# Side-chain changes in a minibinder against molybdopterin synthase

The site on molybdopterin synthase catalytic subunit 1 posed a mixed chemical problem: aromatic and aliphatic groups lay among charged side chains, so a binder had to cover nonpolar surface without stranding polar groups. All structures and binding effects described here were computed, and none was measured.

Target sequence: MNYLKLTFDKLEVGEINDLVAHESCGAISLFVGTTRDNFDGKTVVLLEYEAYEAMALKTMNQICEELRARWPDIKHIGIHHRLGTVPVKEASVVIAVSSPHRKSSLEAVHFAIDELKKSVPVWKKEQYADGEGCSEWKENKECSWSKSHRDNHIL

Starting minibinder, 91 residues: HPSEQERKFRELAKKLVIFFDWLNDNVGPAPFEISPEGVKMELEFENPEAAEIVEEGMREVTEAMRKGDMDRAQALLEEAVDKLLEALKRQ

Predicted complex (target, then binder):
């Protein structure tokens, strides 16, 4: 089974692990992508994620098809991505793969995260602390999807 | 305050911008502009089948947007995405 999800809810790694568990599998491999507090000497306070959900789910499913073609003994695959605000230390993405033995699940998880970053249409923008941030931030308009693009593509 | 029609346009426009950003990263250069009157673009794809799919798809999306039917425009965008992903898979 492929367990694919985009959600605004906090990702719970244990729940995703339980989804992919199976009595025939002696291995579960996980990747957990989390928000760091640092970028180029700036303090990151949160990340915000946006997606074209229908397209993101389709591209995630294509990744699963490729995983199963390359590692035919894979049992279950979980790919959960969080949308909206993701605070520092919290997970933005969890990939879980179960297989009878560890080699397939380890290799598949590595391949899956690389492919996800290449081909799944999920956008990220970083929110930084600033010296006068809160009141000026609110009055300078909240960061919207249009502001995160910072261009004239939409008239 | 925004109308329901304006809210639907903003949601569609967001998906279109993400889609064109994806095209630029995964298929080829696709400079574009989006307005309530439709999608303007210049595709510079090496893959002519991909170019035809996106051109026809965006023509249909633009027609629906000009009629004010943002729900149909969104459905047509998803159809174009499906056709494109299938065409790229055959590559």
């Amino acid at each position: 089974m492929n367990y694919l999800k985009l959600t605004f809810d906090k990702l719970e790694v244990g729940e995703i692990n339980d989804l992919v568990a199976h009595e025939s599998c002696g291995a579960i491999s996980l990747f957990v992508g989390t928000t760091r507090d640092n970028f180029d000497g700036k303090t990151v306070v949160l990340l915000e994620y946006e997606a074209y959900e229908a397209m993101a789910l389709k591209t995630m499913n294509q990744i699963c098809e490729e995983l199963r073609a390359r590692w035919p003994d894979i049992k279950h695959i979980g790919i959960h991505h969080r949308l909206g605000t993701v605070p520092v230390k919290e997970a933005s993405v969890v990939i879980a793969v179960s297989s009878p033995h560890r080699k397939s699940s380890l290799e598949a998880v590595h391949f899956a995260i690389d492919e996800l970053k290449k081909s799944v249409p999920v956008w990220k923008k970083e929110q930084y602390a600033d010296g006068e941030g809160c009141s000026e931030w609110k009055e300078n308009k909240e960061c919207s999807w249009s502001k995160s693009h910072r261009d004239n593509h939409i008239l | 305050h925004p109308s329901e029609q304006e809210r639907k346009f903003r949601e569609l426009a967001k998906k279109l911008v993400i889609f064109f950003d994806w095209l630029n990263d995964n298929v080829g250069p696709a400079p574009f502009e989006i307005s309530p009157e439709g999608v303007k673009m210049e595709l510079e794809f090496e893959n002519p089948e991909a170019a035809e799919i996106v051109e026809e798809g965006m023509r249909e999306v633009t027609e629906a947007m000009r009629k004010g039917d943002m729900d149909r425009a969104q459905a047509l965008l998803e159809e174009a995405v499906d056709k494109l992903l299938e065409a790229l898979k055959r590559q």

Each mutant of the binder was compared with the baseline, the best design up to that point.

## Leu77 to Phe

Taken alone, the Leu77 to Phe mutant was predicted to bind less tightly than the baseline. Leu77, in helix 3, had rested against target Tyr52, whereas the mutant could not be placed reliably. The larger ring may have fitted poorly, and leucine stayed.

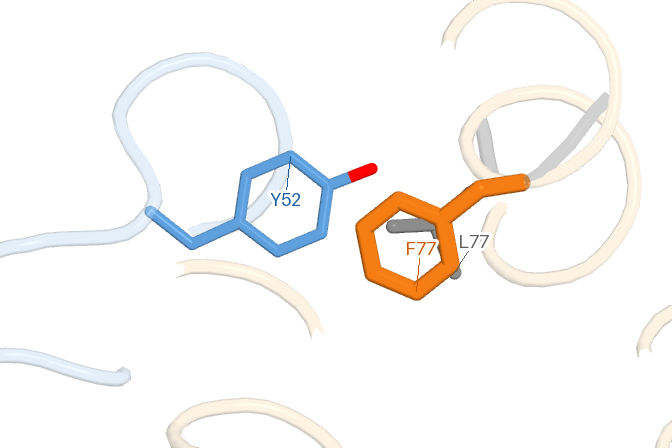
Leu77 to Phe is overlaid on the earlier pose beside target Tyr52, with the old side chain gray, the new one orange and target residues blue. The close-ups each come from a single predicted structure, whose polar contacts are dashed; the text counts only contacts that most of the models share.

## Lys14 to Glu and Val17 to Leu

The computed outcome of Lys14 to Glu with Val17 to Leu was a loss of binding. In helix 1, Lys14 had contacted target Trp145, and Val17 target Trp123 and Ile154. The mutant's pose was uncertain, and either the charge reversal or the added bulk could have been responsible. Neither change was kept.

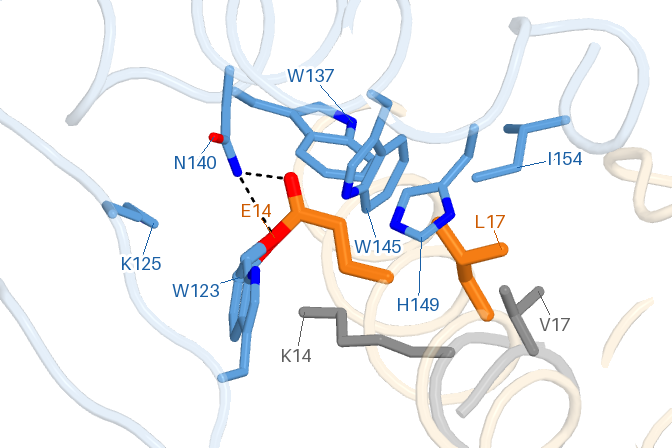
Lys14 to Glu and Val17 to Leu are shown with target residues including Trp123, Trp145 and Ile154.

## Glu78 to Arg

With Glu78 to Arg in place, the modelled binder appeared to underperform the baseline. Glu78, in helix 3, had touched target Tyr52, and no dependable pose emerged for arginine. A long cation may have been unwelcome near target Lys58. Glutamate was retained.

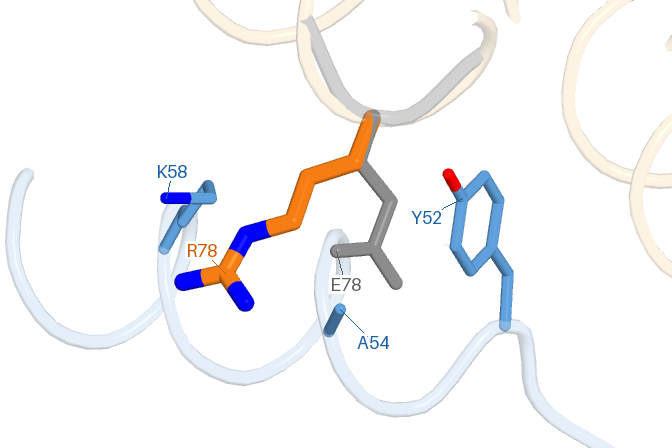
Glu78 to Arg is overlaid on the earlier pose with target Tyr52, Ala54 and Lys58.

## Lys14 to Gly

For Lys14 to Gly, predicted binding worsened. The change removed the side chain that had met target Trp145 and left the binder's placement unclear. Glycine's flexibility may also have destabilized helix 1. Lysine stayed.

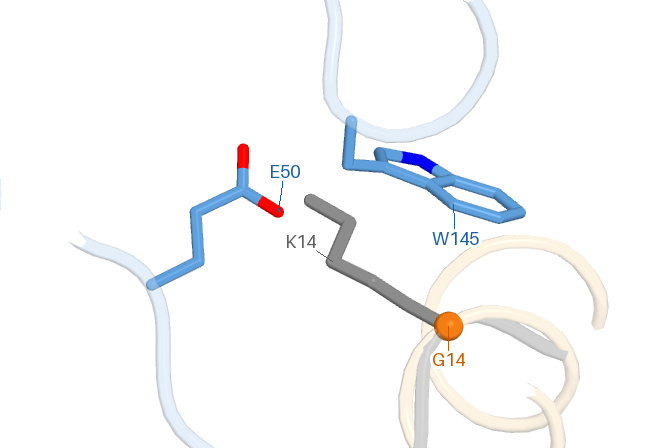
Lys14 to Gly is overlaid on the earlier pose with target Glu50 and Trp145.

## Asp82 to Leu

When Asp82 to Leu was put into the binder, predicted affinity fell. Asp82, in helix 3, had formed a salt bridge with target Lys58. Leucine could not do so, but without a trustworthy pose the cause of the decline remained unresolved. The change was dropped.

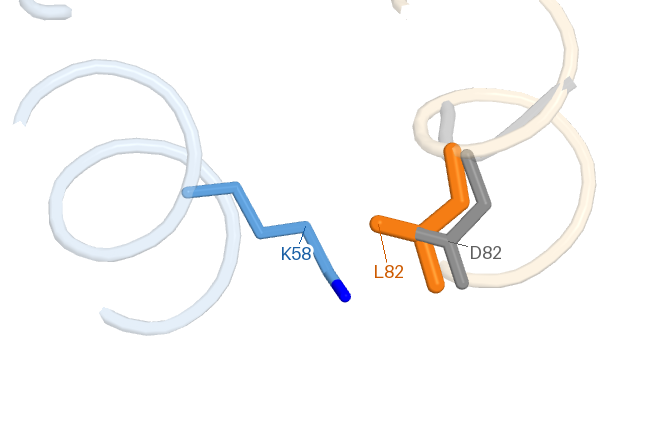
Asp82 to Leu is overlaid on the earlier pose beside target Lys58.

## Lys15 to Asn

On its own, Lys15 to Asn was predicted to make binding far tighter. Both residues lay against target Tyr52 from helix 1, and the gains appeared elsewhere. Binder Lys14 formed a hydrogen bond to the backbone of target Ala51, while target Tyr52 gained a contact from binder Phe19 and a hydrogen bond from binder Gln74. The shorter, neutral side chain probably let the binder settle around the tyrosine. This mutant became the baseline.

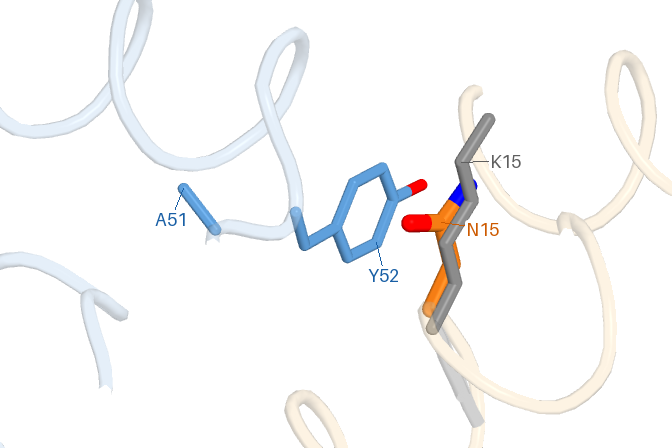
Lys15 to Asn is shown with target Ala51 and Tyr52.

## Asn15 to Phe and Phe32 to Leu

The predicted outcome of Asn15 to Phe with Phe32 to Leu was a large loss. Phe15 still touched target Tyr52, but the Lys14 bond to target Ala51 and the Phe19 contact with that tyrosine disappeared. In strand 1, Phe32 had met target His153 through packing and a backbone hydrogen bond. Leu32 made no lasting contact, and binder Ile34 also lost its backbone bond to that histidine. Either change could have done the damage, and both were discarded.

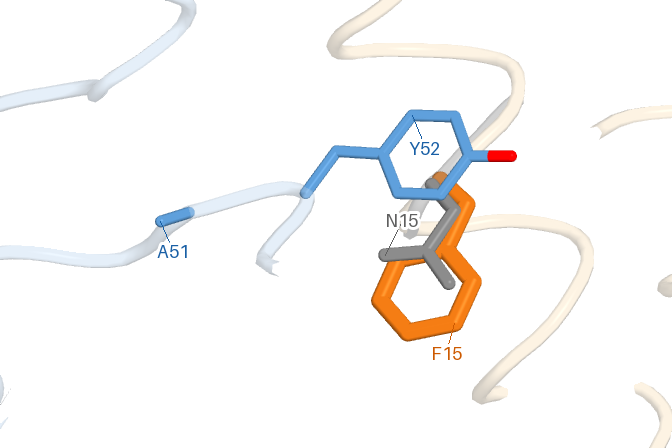
Asn15 to Phe is shown with target Ala51 and Tyr52.

## Phe32 to Tyr

With Phe32 to Tyr in place, the modelled binder appeared roughly to match the baseline. Tyrosine preserved both the packing and the backbone hydrogen bond with target His153, suggesting that its hydroxyl added little. Phenylalanine stayed.

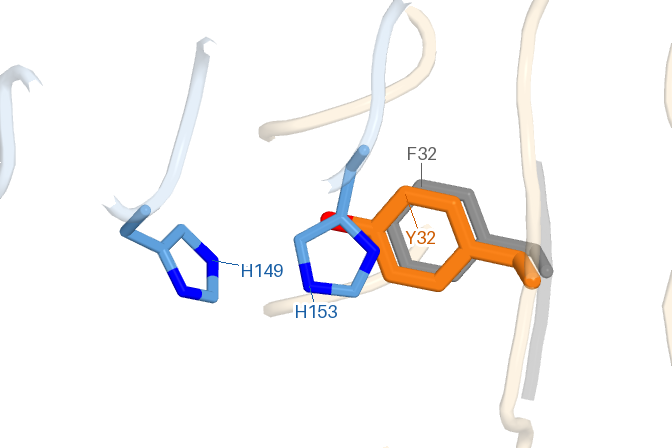
Phe32 to Tyr is shown with target His149 and His153.

## Phe19 to Val

The consequence of Phe19 to Val was much worse predicted binding. From helix 1, phenylalanine had spanned target Tyr52 and Met55, whereas valine reached only the tyrosine. Binder Ile18 also lost target Pro121, and binder Val81 lost target Tyr52. A new salt bridge from binder Glu78 to target Lys58 did not compensate, suggesting that the ring had supported a wider nonpolar patch. Phe19 was retained.

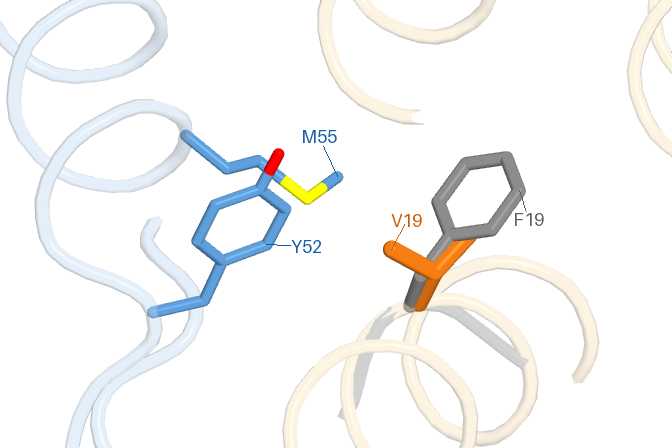
Phe19 to Val is shown with target Tyr52 and Met55.

## Glu33 to Val and Glu78 to Arg

When Glu33 to Val and Glu78 to Arg were introduced together, predicted affinity fell sharply. In the baseline, Glu33 in strand 1 had touched target Leu155, and Glu78 target Ala54. The mutant had no well-defined placement. Arg78 had already been unfavorable alone, but valine's share was unknown. Neither was carried forward.

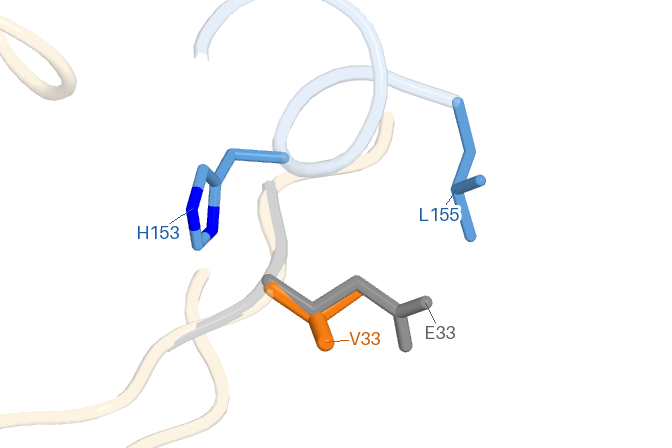
Glu33 to Val is overlaid on the earlier pose with target His153 and Leu155.

## Asp25 to Arg

Taken alone, the Asp25 to Arg mutant was expected to bind more tightly than the baseline. Asp25, in helix 1, had contacted target Lys141 but sat near the like charge of target Glu139. Arginine only grazed target Lys117, Lys118 and Val120, and binder Glu78 lost its contact with target Ala54. Relief of repulsion therefore seemed a likelier cause than new packing. This mutant became the baseline.

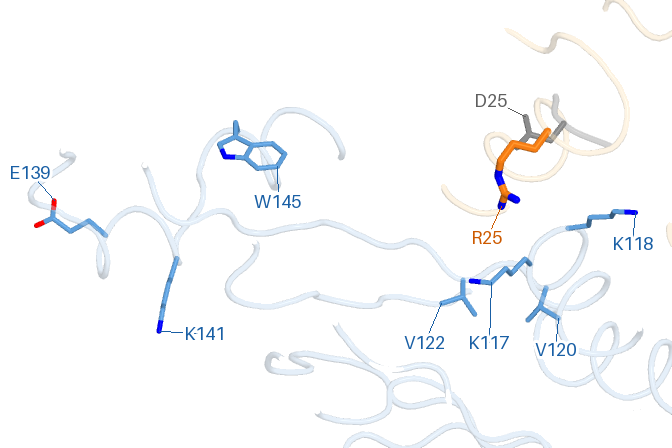
Asp25 to Arg is shown with target residues including Lys117, Lys118, Val120, Glu139 and Lys141.

## Val17 to Ala and Glu78 to Asp

The computed outcome of Val17 to Ala with Glu78 to Asp was an improvement in binding. Ala17 kept the contact with target Trp123 and exchanged target Ile154 for His149. Where Glu78 had simply leaned on target Tyr52, Asp78 hydrogen-bonded to it, including through backbone. Shorter side chains may have allowed a closer fit, although neither change was tested alone. Both entered the baseline.

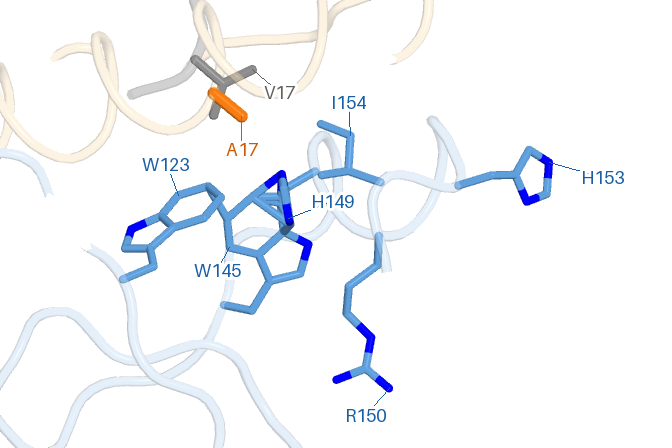
Val17 to Ala is shown with target residues including Trp123, His149 and Ile154.

## Asn26 to Ser

With Asn26 to Ser in place, the binder was predicted to perform about as well as the baseline. In helix 1, asparagine had brushed target Lys118 and Ser119, and serine brushed only the lysine. The position seemed peripheral, and asparagine stayed.

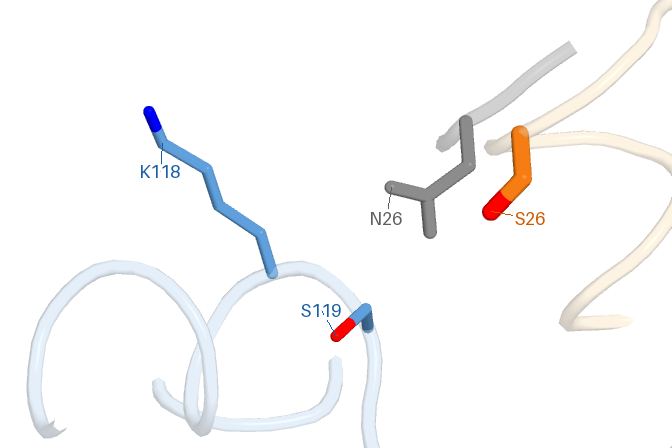
Asn26 to Ser is shown with target Lys118 and Ser119.

## Asp21 to Thr and Leu85 to Lys

For Asp21 to Thr with Leu85 to Lys, predicted binding worsened greatly. In helix 1, Asp21 had lain against target Trp123 and hydrogen-bonded to it, whereas threonine met target Trp145 and Ser146. In helix 3, Leu85 had touched target Thr59; lysine reached target Lys58, Thr59 and Gln62, hydrogen-bonding to the latter two. Binder Ala13 lost target Ile154, and binder Trp22 lost target Pro121. The new polar bonds apparently did not offset these losses, but blame could not be assigned to one change. Both were rejected.

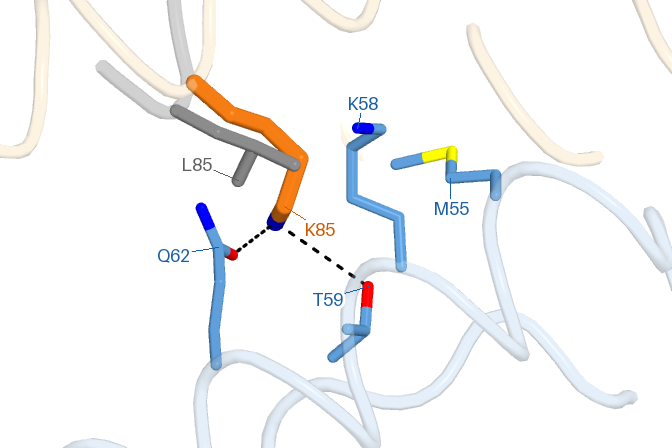
Leu85 to Lys is shown with target Met55, Lys58, Thr59 and Gln62.

## Asp82 to Trp

When Asp82 to Trp was put into the binder, predicted affinity roughly held. Tryptophan gave up the salt bridge but stayed against target Lys58, and binder Leu85 gained a contact with target Met55. The broad ring may have compensated in a way leucine had not, although the two were tested on different baselines. Aspartate was retained.

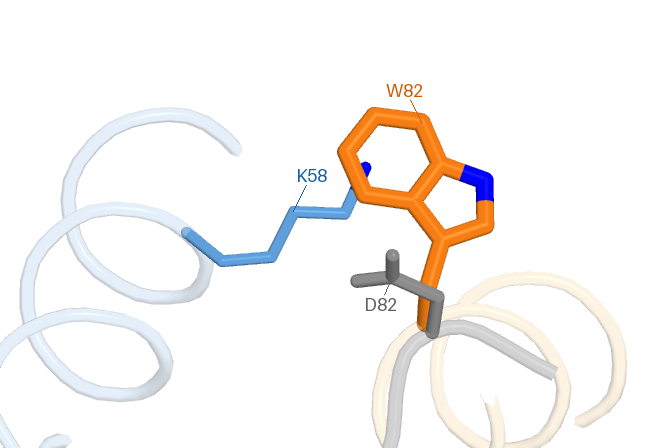
Asp82 to Trp is shown with target Lys58.

## What the predictions favored at this site

The best design combined Lys15 to Asn, Val17 to Ala, Asp25 to Arg and Glu78 to Asp. It was predicted to bind far better than the start, and its interface was modelled with confidence.

Final sequence: HPSEQERKFRELAKNLAIFFDWLNRNVGPAPFEISPEGVKMELEFENPEAAEIVEEGMREVTEAMRKGDMDRAQALLDEAVDKLLEALKRQ

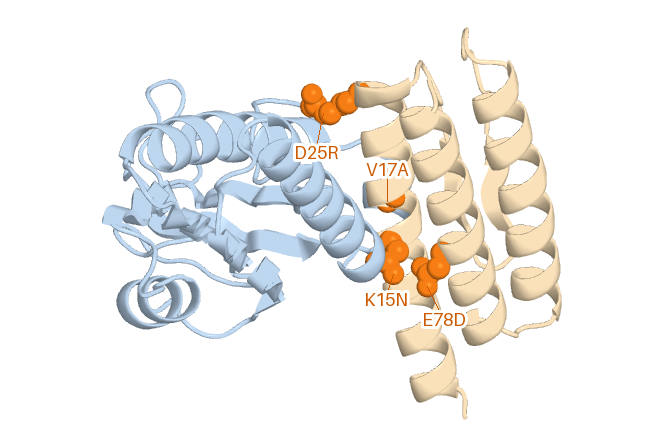
The whole final complex is shown with the target pale blue, the binder pale orange and side chains that differ from the start as orange spheres.

The predictions favored nonpolar coverage of target Tyr52, Met55, Pro121 and Trp123, supplied by binder Ile18, Phe19 and Trp22 in helix 1 and Leu77 and Val81 in helix 3. Around this core, they favored compact, neutral Asn15, the short Ala17 and Asp78 as a pair, and arginine over aspartate at position 25. Binder Lys14, Asp21, Trp22 and Asp78 supplied hydrogen bonds, while Asp82 and Lys89 paired with target Lys58 and Glu65, respectively. Serine at binder position 26, tyrosine at 32 and tryptophan at 82 were tolerated.

The single changes to avoid, according to the predictions, were phenylalanine at 77, arginine at 78, glycine at 14, leucine at 82 and, most of all, valine in place of the aromatic ring at 19.